Fitting a nanobody to an HpaII family restriction endonuclease

An exposed β-sheet poses a mixed chemical problem: its oily side chains favor burial, while the backbone groups and charges among them need polar partners once water is displaced. The site considered here, on an HpaII family restriction endonuclease from Sphingobacteriaceae, combined such strands with an N-terminal loop and part of a helix. All structures and outcomes below were predicted by a model, and none was checked by experiment.

Target sequence: MYIFVTMLQGLKALYIVIRNGEAICFETNLRAFVRKFEEIEGESRNFDFFYRKFKRERLFKLTLSGKEYTFQKLL

Starting nanobody: EVQLVESGGGLVQPGGSLRLSCAASGRTDNILIYGWFRQAPGKGRELVASILGKRPQTYYPDSVEGRFTISRDNAKRMVYLQMNSLRAEDTAVYYCAALVLDSSFTPLDYWGQGTQVTVSS

The two are predicted to dock like this:
Amino acid sequence: MYIFVTMLQGLKALYIVIRNGEAICFETNLRAFVRKFEEIEGESRNFDFFYRKFKRERLFKLTLSGKEYTFQKLL
Amino acid sequence: EVQLVESGGGLVQPGGSLRLSCAASGRTDNILIYGWFRQAPGKGRELVASILGKRPQTYYPDSVEGRFTISRDNAKRMVYLQMNSLRAEDTAVYYCAALVLDSSFTPLDYWGQGTQVTVSS
Repeated sequence: MYIFVTMLQGLKALYIVIRNGEAICFETNLRAFVRKFEEIEGESRNFDFFYRKFKRERLFKLTLSGKEYTFQKLL
Repeated sequence: EVQLVESGGGLVQPGGSLRLSCAASGRTDNILIYGWFRQAPGKGRELVASILGKRPQTYYPDSVEGRFTISRDNAKRMVYLQMNSLRAEDTAVYYCAALVLDSSFTPLDYWGQGTQVTVSS
């Protein structure tokens, strides 16, 4: 089930954000992930928000400017 | 269901180039990430390139960055790996893979059969 994500050699994490069945971006580093998401969508929460959320949940939803996003940590 | 079929492997000299193709069929609109992986004899399978299913973002590990390029043509349902400046250590079976999420956001992966790339001096 998780072969694709667990076979990413040397990675400690894989972060992805999905909207309307489409992956918007992914990164292997949370700071880079938050930065890239903000660059693409123009709005985001800060790094500390995502850091605390991902310590508690591997999957969560967030609505930003009327758009619903699903965030996942796949590793 | 997604089916993936690789082609384009072969024997090439060091410094040479090769282009791999991956034909995707089935429910390809739900693919979140395509990837190319490789596995050398006696070693684990490793990622060498990935691309989002509908956006241009790519990823490459340091070992291949600058030499390999992943691309896709969604109209043709094709994913490609252009490999340049090939080295002996690039010798491996290369696999096309796709990541989707099911209705519960559980990751599911699909794999092709693999295509052999041999770089021989």

Numbering ran sequentially along each chain, without an antibody scheme. Every replacement was in the binder, and each mutant was made from and compared with the working design, the best one up to that point.

In the starting complex, the binder's framework and CDR3 loop met the target's N-terminal segment. CDR1 and CDR2 covered the strands around target Ile18 and Phe26, and CDR3 also reached target Leu59 and Gln72.

1. The first mutant was p.Leu52Asp/p.Arg55Lys/p.Asp109Gln. In CDR2, Leu52 had rested on target Ala23 and Phe26, while Arg55 had touched target Ile24 and formed a salt bridge with Glu22. Asp109, in CDR3, had met target Ile3 and hydrogen-bonded to the Phe4 backbone. The mutant was predicted to bind worse, and the model could not place it reliably. A carboxylate beside an aromatic ring may have been costly, but the three effects could not be separated.

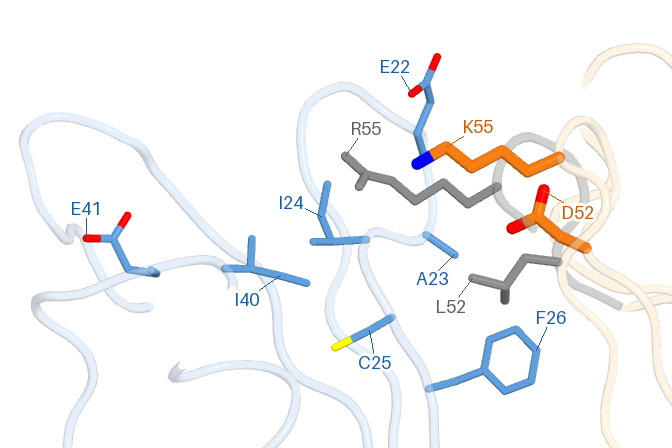
The p.Arg55Lys/p.Leu52Asp replacements near target Glu22, Ala23 and Phe26, with old side chains gray, new ones orange and target residues blue. The close-ups each come from a single predicted structure, whose polar contacts are dashed; some don't hold up in repeat predictions, and the text doesn't count them.

2. In p.Ser50Phe, a CDR2 serine that had only grazed target Phe26 became aromatic. Computed binding went up sharply, and this became the working design. Phe50 lay against target Leu8 and Phe26, and binder Tyr59 gained target Leu11, although binder Ile33 lost Phe26. The ring probably filled a hydrophobic space that serine had been too small and polar to occupy.

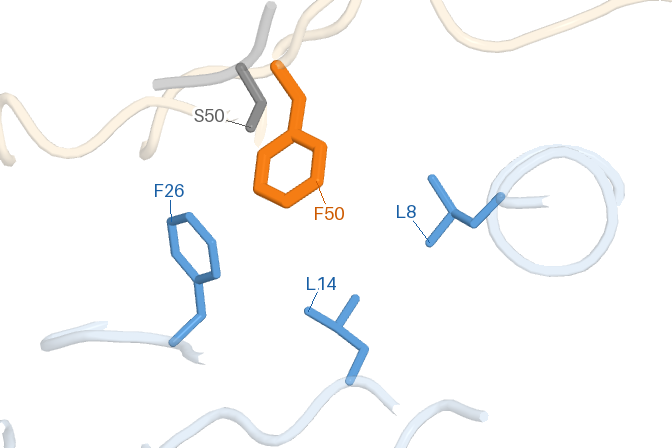
The p.Ser50Phe replacement with target Leu8, Leu14 and Phe26.

3. The replacement p.Leu32Ala shortened a CDR1 side chain that had contacted target Ile18, Glu22 and Ala23. The modelled interaction got stronger, so the alanine was carried forward. Ala32 merely brushed target Ile16 and Ala23, but binder Ile33 and Phe50 gained target Met7, and Phe50 exchanged Leu8 for Leu11. Removing bulk may have let neighboring residues settle more favorably.

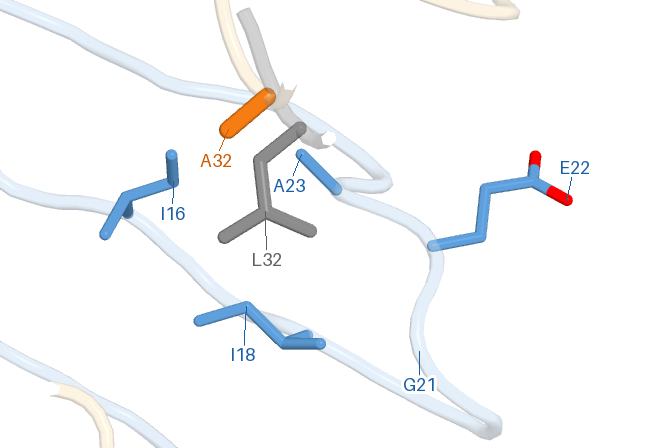
The p.Leu32Ala replacement among target Ile16, Ile18, Glu22 and Ala23.

4. Ser104 in CDR3, faintly in contact with target Leu59, was changed by p.Ser104Asn. The predicted effect was negative. Asn104 was just as marginal, while binder Ile33, Ala97 and Leu99 lost target Met7, and contacts with target Ile3 and Phe4 appeared. The local contacts did not explain the decline.

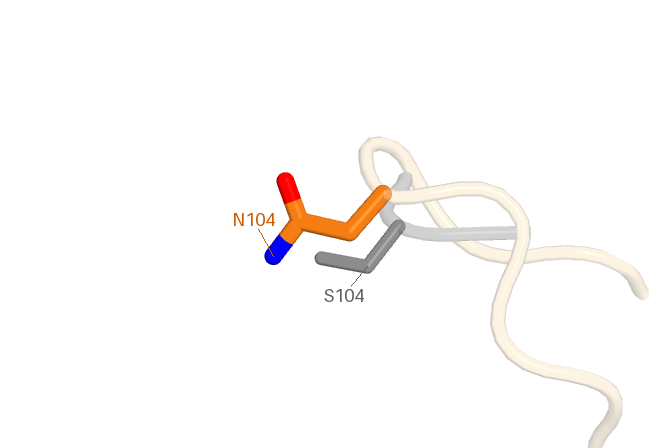
The p.Ser104Asn replacement, with no target residue close enough to be drawn.

5. With p.Leu101Met, a CDR3 leucine lying on target Ile18 became longer and more flexible. Computed binding stayed about level, and leucine was retained. Met101 kept Ile18 and also reached target Gln72 and Leu74. Its flexibility may have offset the added burial: wider contact need not be an advantage.

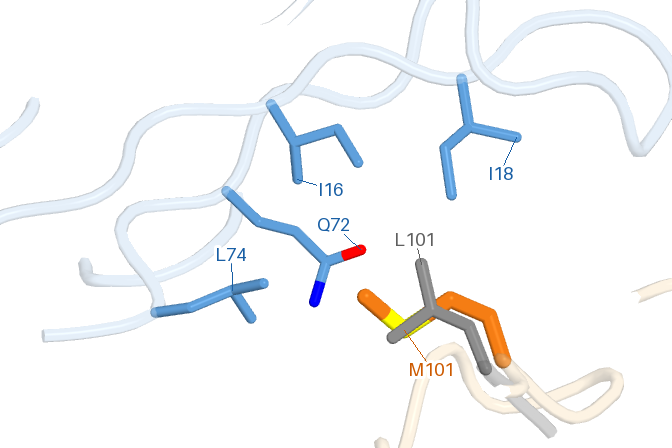
The p.Leu101Met replacement beside target Ile16, Ile18, Gln72 and Leu74.

6. The mutant p.Leu52Lys put a positive charge where CDR2 had leaned on target Ala23 and Phe26. It was far less likely to bind, by the model, and no dependable pose emerged. Because this replacement stood alone, it showed a strong preference for leucine over lysine here. Stripping water from a charged group against a nonpolar surface was the likely cost.

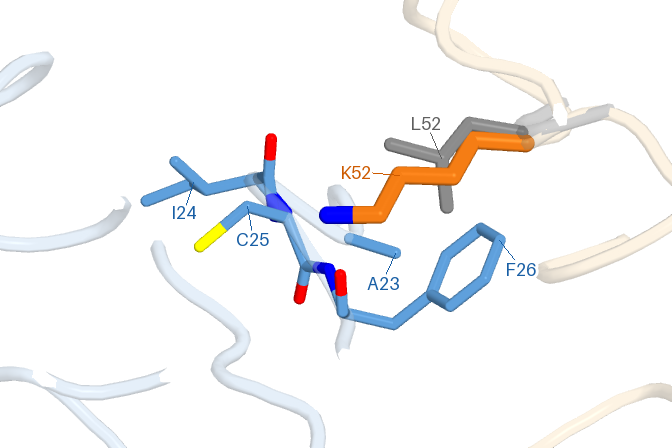
The p.Leu52Lys mutant laid onto the earlier design's pose, near target Ala23, Ile24, Cys25 and Phe26.

7. Next came p.Leu52Ile/p.Ala98Pro/p.Leu99Met. Leu52 had covered target Ala23 and Phe26; in CDR3, Ala98 had skimmed target Met7, and Leu99 had contacted Val5 and Met7. Predicted binding was much worse, and the arrangement of the complex was uncertain. All three new residues were nonpolar, so shape was a plausible cause. Isoleucine branches close to the backbone and proline restricts it, but neither could be singled out.

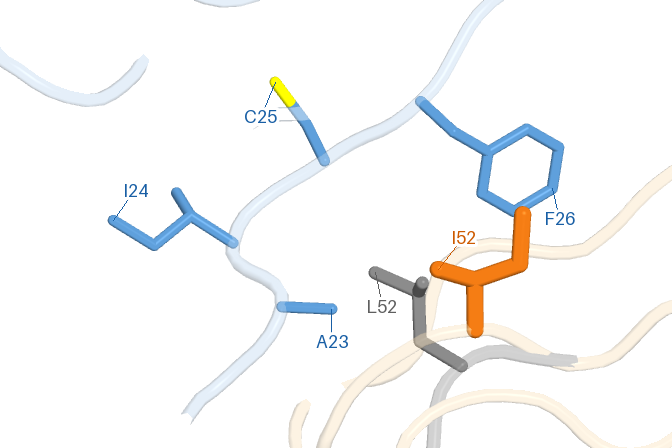
The p.Leu52Ile replacement laid onto the earlier design's pose, with target Ala23, Ile24, Cys25 and Phe26.

8. In p.Phe105Asn, CDR3 gave up a ring that had touched target Ile18, Leu59 and Thr70, at a position whose backbone hydrogen-bonded to target Gln72. The predicted effect was roughly neutral, and the working design stood. Asn105 only approached Leu59, but the pose shifted: binder Ile33 and Leu99 gained target Phe4, and Phe50 traded target Leu11 for Leu14. This repacking may have compensated for the missing ring.

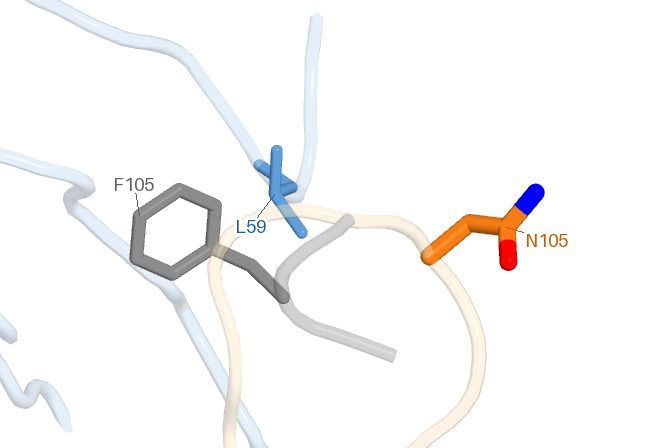
The p.Phe105Asn replacement near target Leu59, with the old binder laid onto the new pose.

9. The replacement p.Leu99Val trimmed the CDR3 residue that had rested against target Val5 and Met7. The modelled interaction got weaker. Val99 contacted target Phe4 instead, and in the shifted pose binder Ala97 lost target Met7 and Gln57 lost target Cys25. Valine probably lacked the reach to support the earlier arrangement.

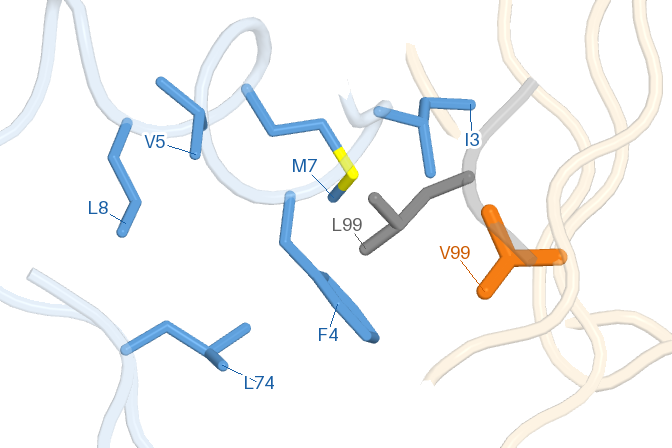
The p.Leu99Val replacement beside target Phe4, Val5 and Met7.

10. A small polar group took over the CDR2 contact with target Ala23 and Phe26 in p.Leu52Ser. Computed binding went down. Ser52 still touched both and hydrogen-bonded to the Ala23 backbone, and binder Arg55 gained a salt bridge with target Glu41. However, binder Gln57 lost its contact and hydrogen bond with Phe26. The new polar interactions apparently did not repay that loss and the reduced hydrophobic cover.

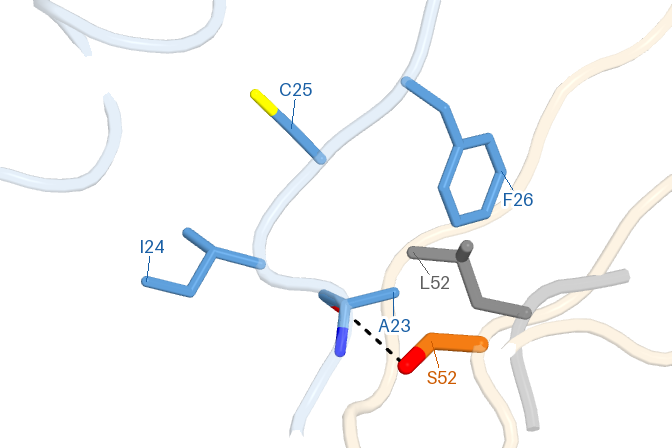
The p.Leu52Ser replacement facing target Ala23, Ile24, Cys25 and Phe26.

11. The mutant p.Gln57Met removed a CDR2 amide that had contacted target Cys25, Phe26 and Lys36 and hydrogen-bonded to the Phe26 backbone. It was less likely to bind, by the model. Met57 preserved those neighbors and added target Glu27, but the hydrogen bond was gone. Since methionine is similar in size to glutamine, the missing polar partner for the strand was the probable cause.

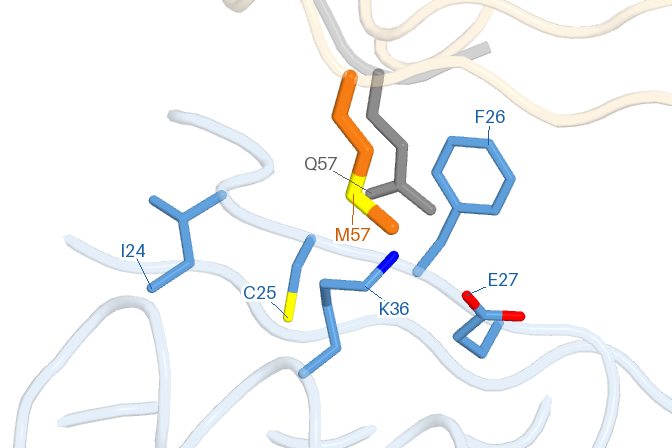
The p.Gln57Met replacement among target Cys25, Phe26, Glu27 and Lys36.

12. A stretch of CDR3 was rewritten by p.Thr106Ile/p.Pro107Arg/p.Leu108Ser. Thr106 had made no consistent contact, Pro107 had lain against target Val5 and Leu74, and Leu108 had grazed Val5. The predicted effect was positive, and all three entered the working design. In a shifted pose, Ile106 met target Ile16 and Leu74, and its backbone hydrogen-bonded to Gln72. Arg107 and Ser108 only brushed the target's N-terminus. Several binder residues released target Met7, while the framework's Gly44 gained a backbone hydrogen bond to target Gln9. Burying isoleucine with polar neighbors largely outside the interface was a plausible benefit, though the credit belonged to the group.

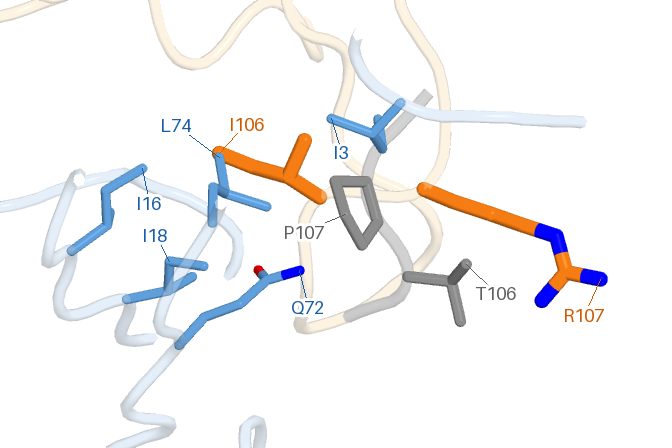
The p.Thr106Ile/p.Pro107Arg replacements with target Ile3, Ile16, Gln72 and Leu74, the old binder laid onto the new pose.

13. Arg107, in light contact with target Met1 and Ile3, was then replaced in p.Arg107Phe. This mutant was predicted to bind worse. Phe107 reached target Ile16 and Leu74, and the pose moved again, restoring contacts with target Met7 but breaking the bond from binder Gly44 to target Gln9. The ring may have competed for the patch that binder Ile106 had occupied.

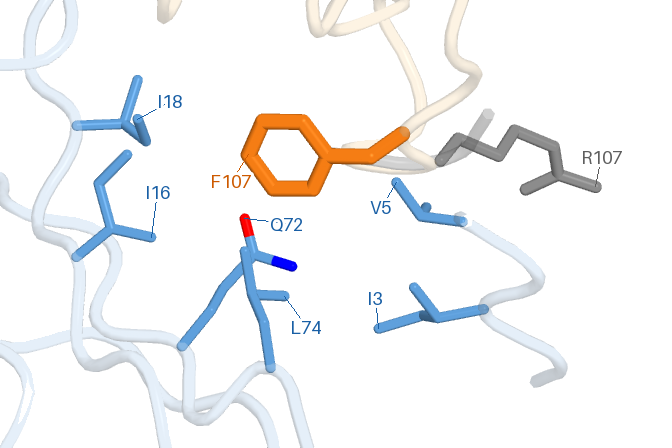
The p.Arg107Phe replacement near target Ile3, Ile16 and Leu74.

14. The mutant p.Ala32Arg/p.Leu52Ile/p.Gln57His altered CDR1 and CDR2 together. Ala32 had skimmed target Ala23, Leu52 had rested on target Phe26, and Gln57 had bonded to that residue's backbone while touching Cys25 and Lys36. Computed binding fell steeply. Arg32 hydrogen-bonded to the backbone of target Gly21 and Ile52 kept Phe26, but His57 made only a faint contact with target Ile24. The salt bridge to target Glu22 passed from binder Arg55 to Lys54. Losing the glutamine's hydrogen bond probably contributed, as in mutant 11, although the other replacements may also have mattered.

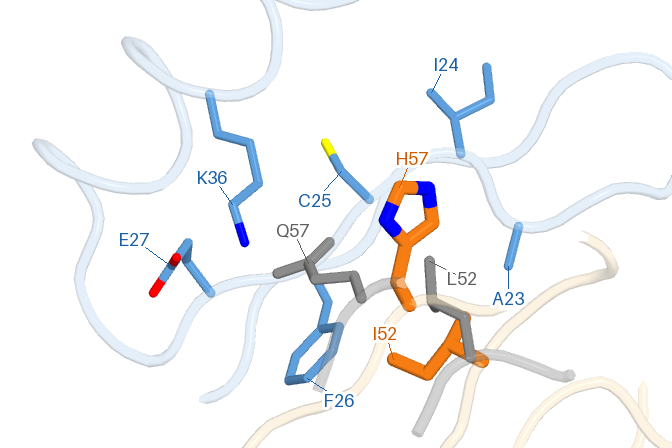
The p.Gln57His/p.Leu52Ile replacements along target Ile24, Cys25, Phe26 and Lys36.

15. In p.Ile33His/p.Arg55Ser/p.Arg107Lys, the replaced residues were CDR1's contact with target Ile16 and Phe26, CDR2's salt-bridge partner for target Glu22, and CDR3's slight contact with target Met1 and Ile3, respectively. The modelled interaction got much weaker, with no trustworthy pose. A polar ring in an oily patch and a lost charge pair were both reasonable explanations, but neither was isolated.

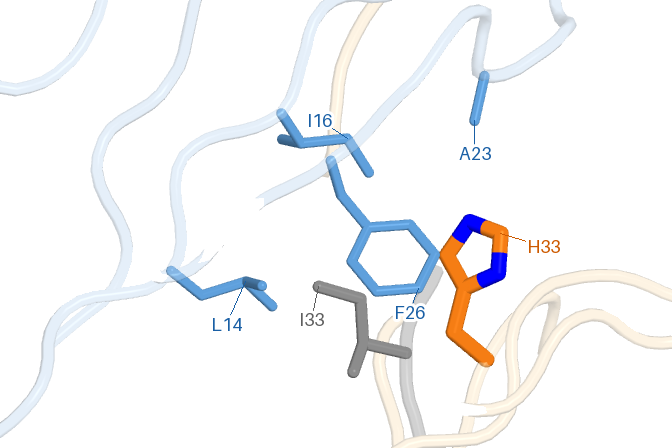
The p.Ile33His replacement with target Leu14, Ile16, Ala23 and Phe26.

16. The replacement p.Thr58Ser removed a methyl group from a CDR2 residue at the fringe of target Phe26. Predicted binding was essentially unchanged, and threonine stayed. Ser58 was equally peripheral, which suggested that the methyl had done little at the interface.

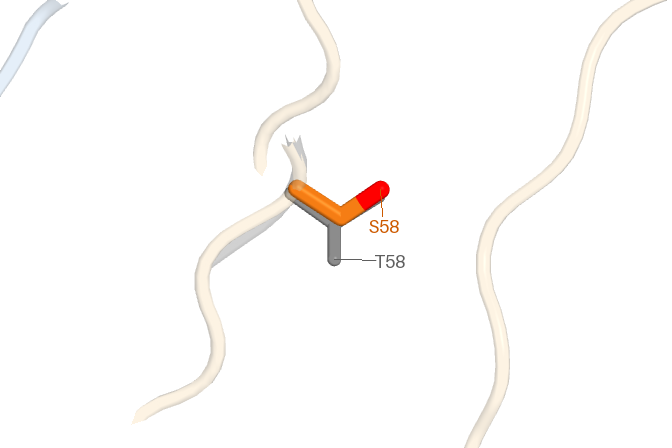
The p.Thr58Ser replacement, with no target residue near enough to be shown.

17. With p.Asp109Trp, a large ring replaced the CDR3 aspartate that had touched target Ile3 and hydrogen-bonded to the Phe4 backbone. The mutant was about as likely to bind, by the model, and was not adopted. Trp109 lay against target Val5 and Leu8, while the hydrogen bond disappeared and binder Leu99 lost target Phe4. New burial may have balanced these losses.

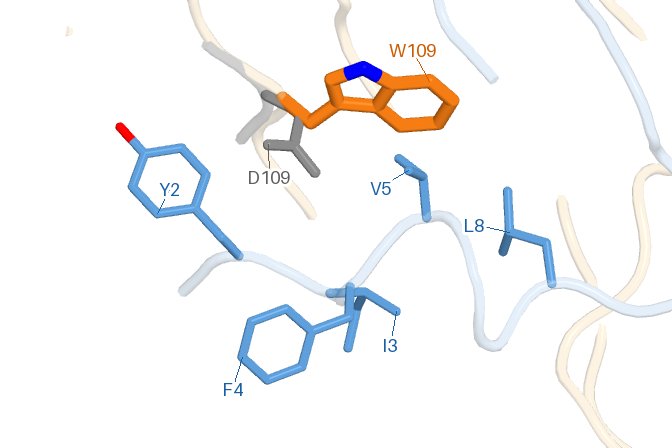
The p.Asp109Trp replacement beside target Ile3, Phe4, Val5 and Leu8.

18. By this point Ser104 in CDR3 hydrogen-bonded to target Lys61 and, through its backbone, to target Thr70; p.Ser104Ile made it nonpolar. Computed binding hardly moved, so serine remained. Ile104 sat loosely near target Ile18, Lys61 and Thr70 without either bond, and binder Phe105 gained target Gln72. The bonds may have been worth little because water could substitute for them.

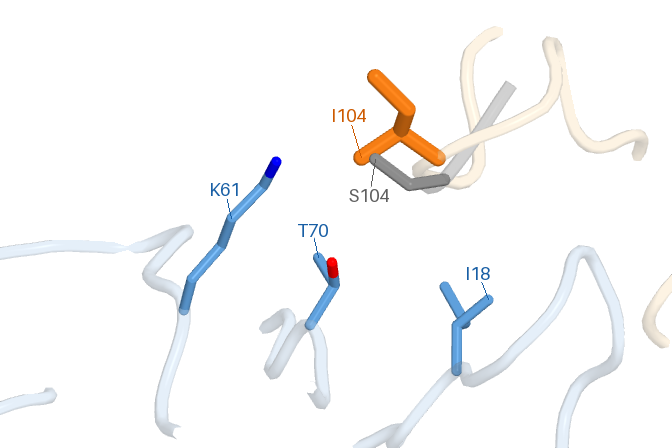
The p.Ser104Ile replacement near target Ile18, Lys61 and Thr70.

The best design overall was mutant 12, which carried p.Leu32Ala/p.Ser50Phe/p.Thr106Ile/p.Pro107Arg/p.Leu108Ser. It was predicted to bind far better than the starting nanobody, and its interface was modelled with confidence.

Final nanobody: EVQLVESGGGLVQPGGSLRLSCAASGRTDNIAIYGWFRQAPGKGRELVAFILGKRPQTYYPDSVEGRFTISRDNAKRMVYLQMNSLRAEDTAVYYCAALVLDSSFIRSDYWGQGTQVTVSS

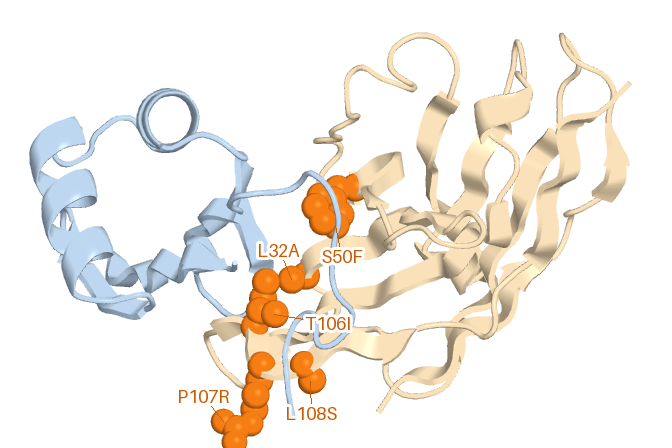
The whole final complex, with the target pale blue, the binder pale orange and side chains that differ from the start as orange spheres.

The predictions favored, above all, hydrophobic cover around target Phe26. The clearest gain came from an aromatic ring at binder position 50, which ended up against target Leu11, Leu14 and Phe26, supported by leucine at 52 and isoleucine at 33. Beside this core they favored glutamine at 57, able to bond to the target's backbone. Binder Arg55 paired with target Glu22, though it was never replaced alone.

Elsewhere, the model preferred alanine to leucine at binder position 32 and leucine to valine at 99. It also favored the Ile106, Arg107 and Ser108 combination, which placed an aliphatic side chain on target Ile16 and Leu74. Binder positions 58, 101, 105 and 109 tolerated the single replacements tried, while 104 accepted isoleucine but, in an earlier design, not asparagine. The choices to avoid, by these predictions, were charged or small polar residues at 52, loss of the hydrogen-bonding amide at 57, and a further aromatic ring at 107.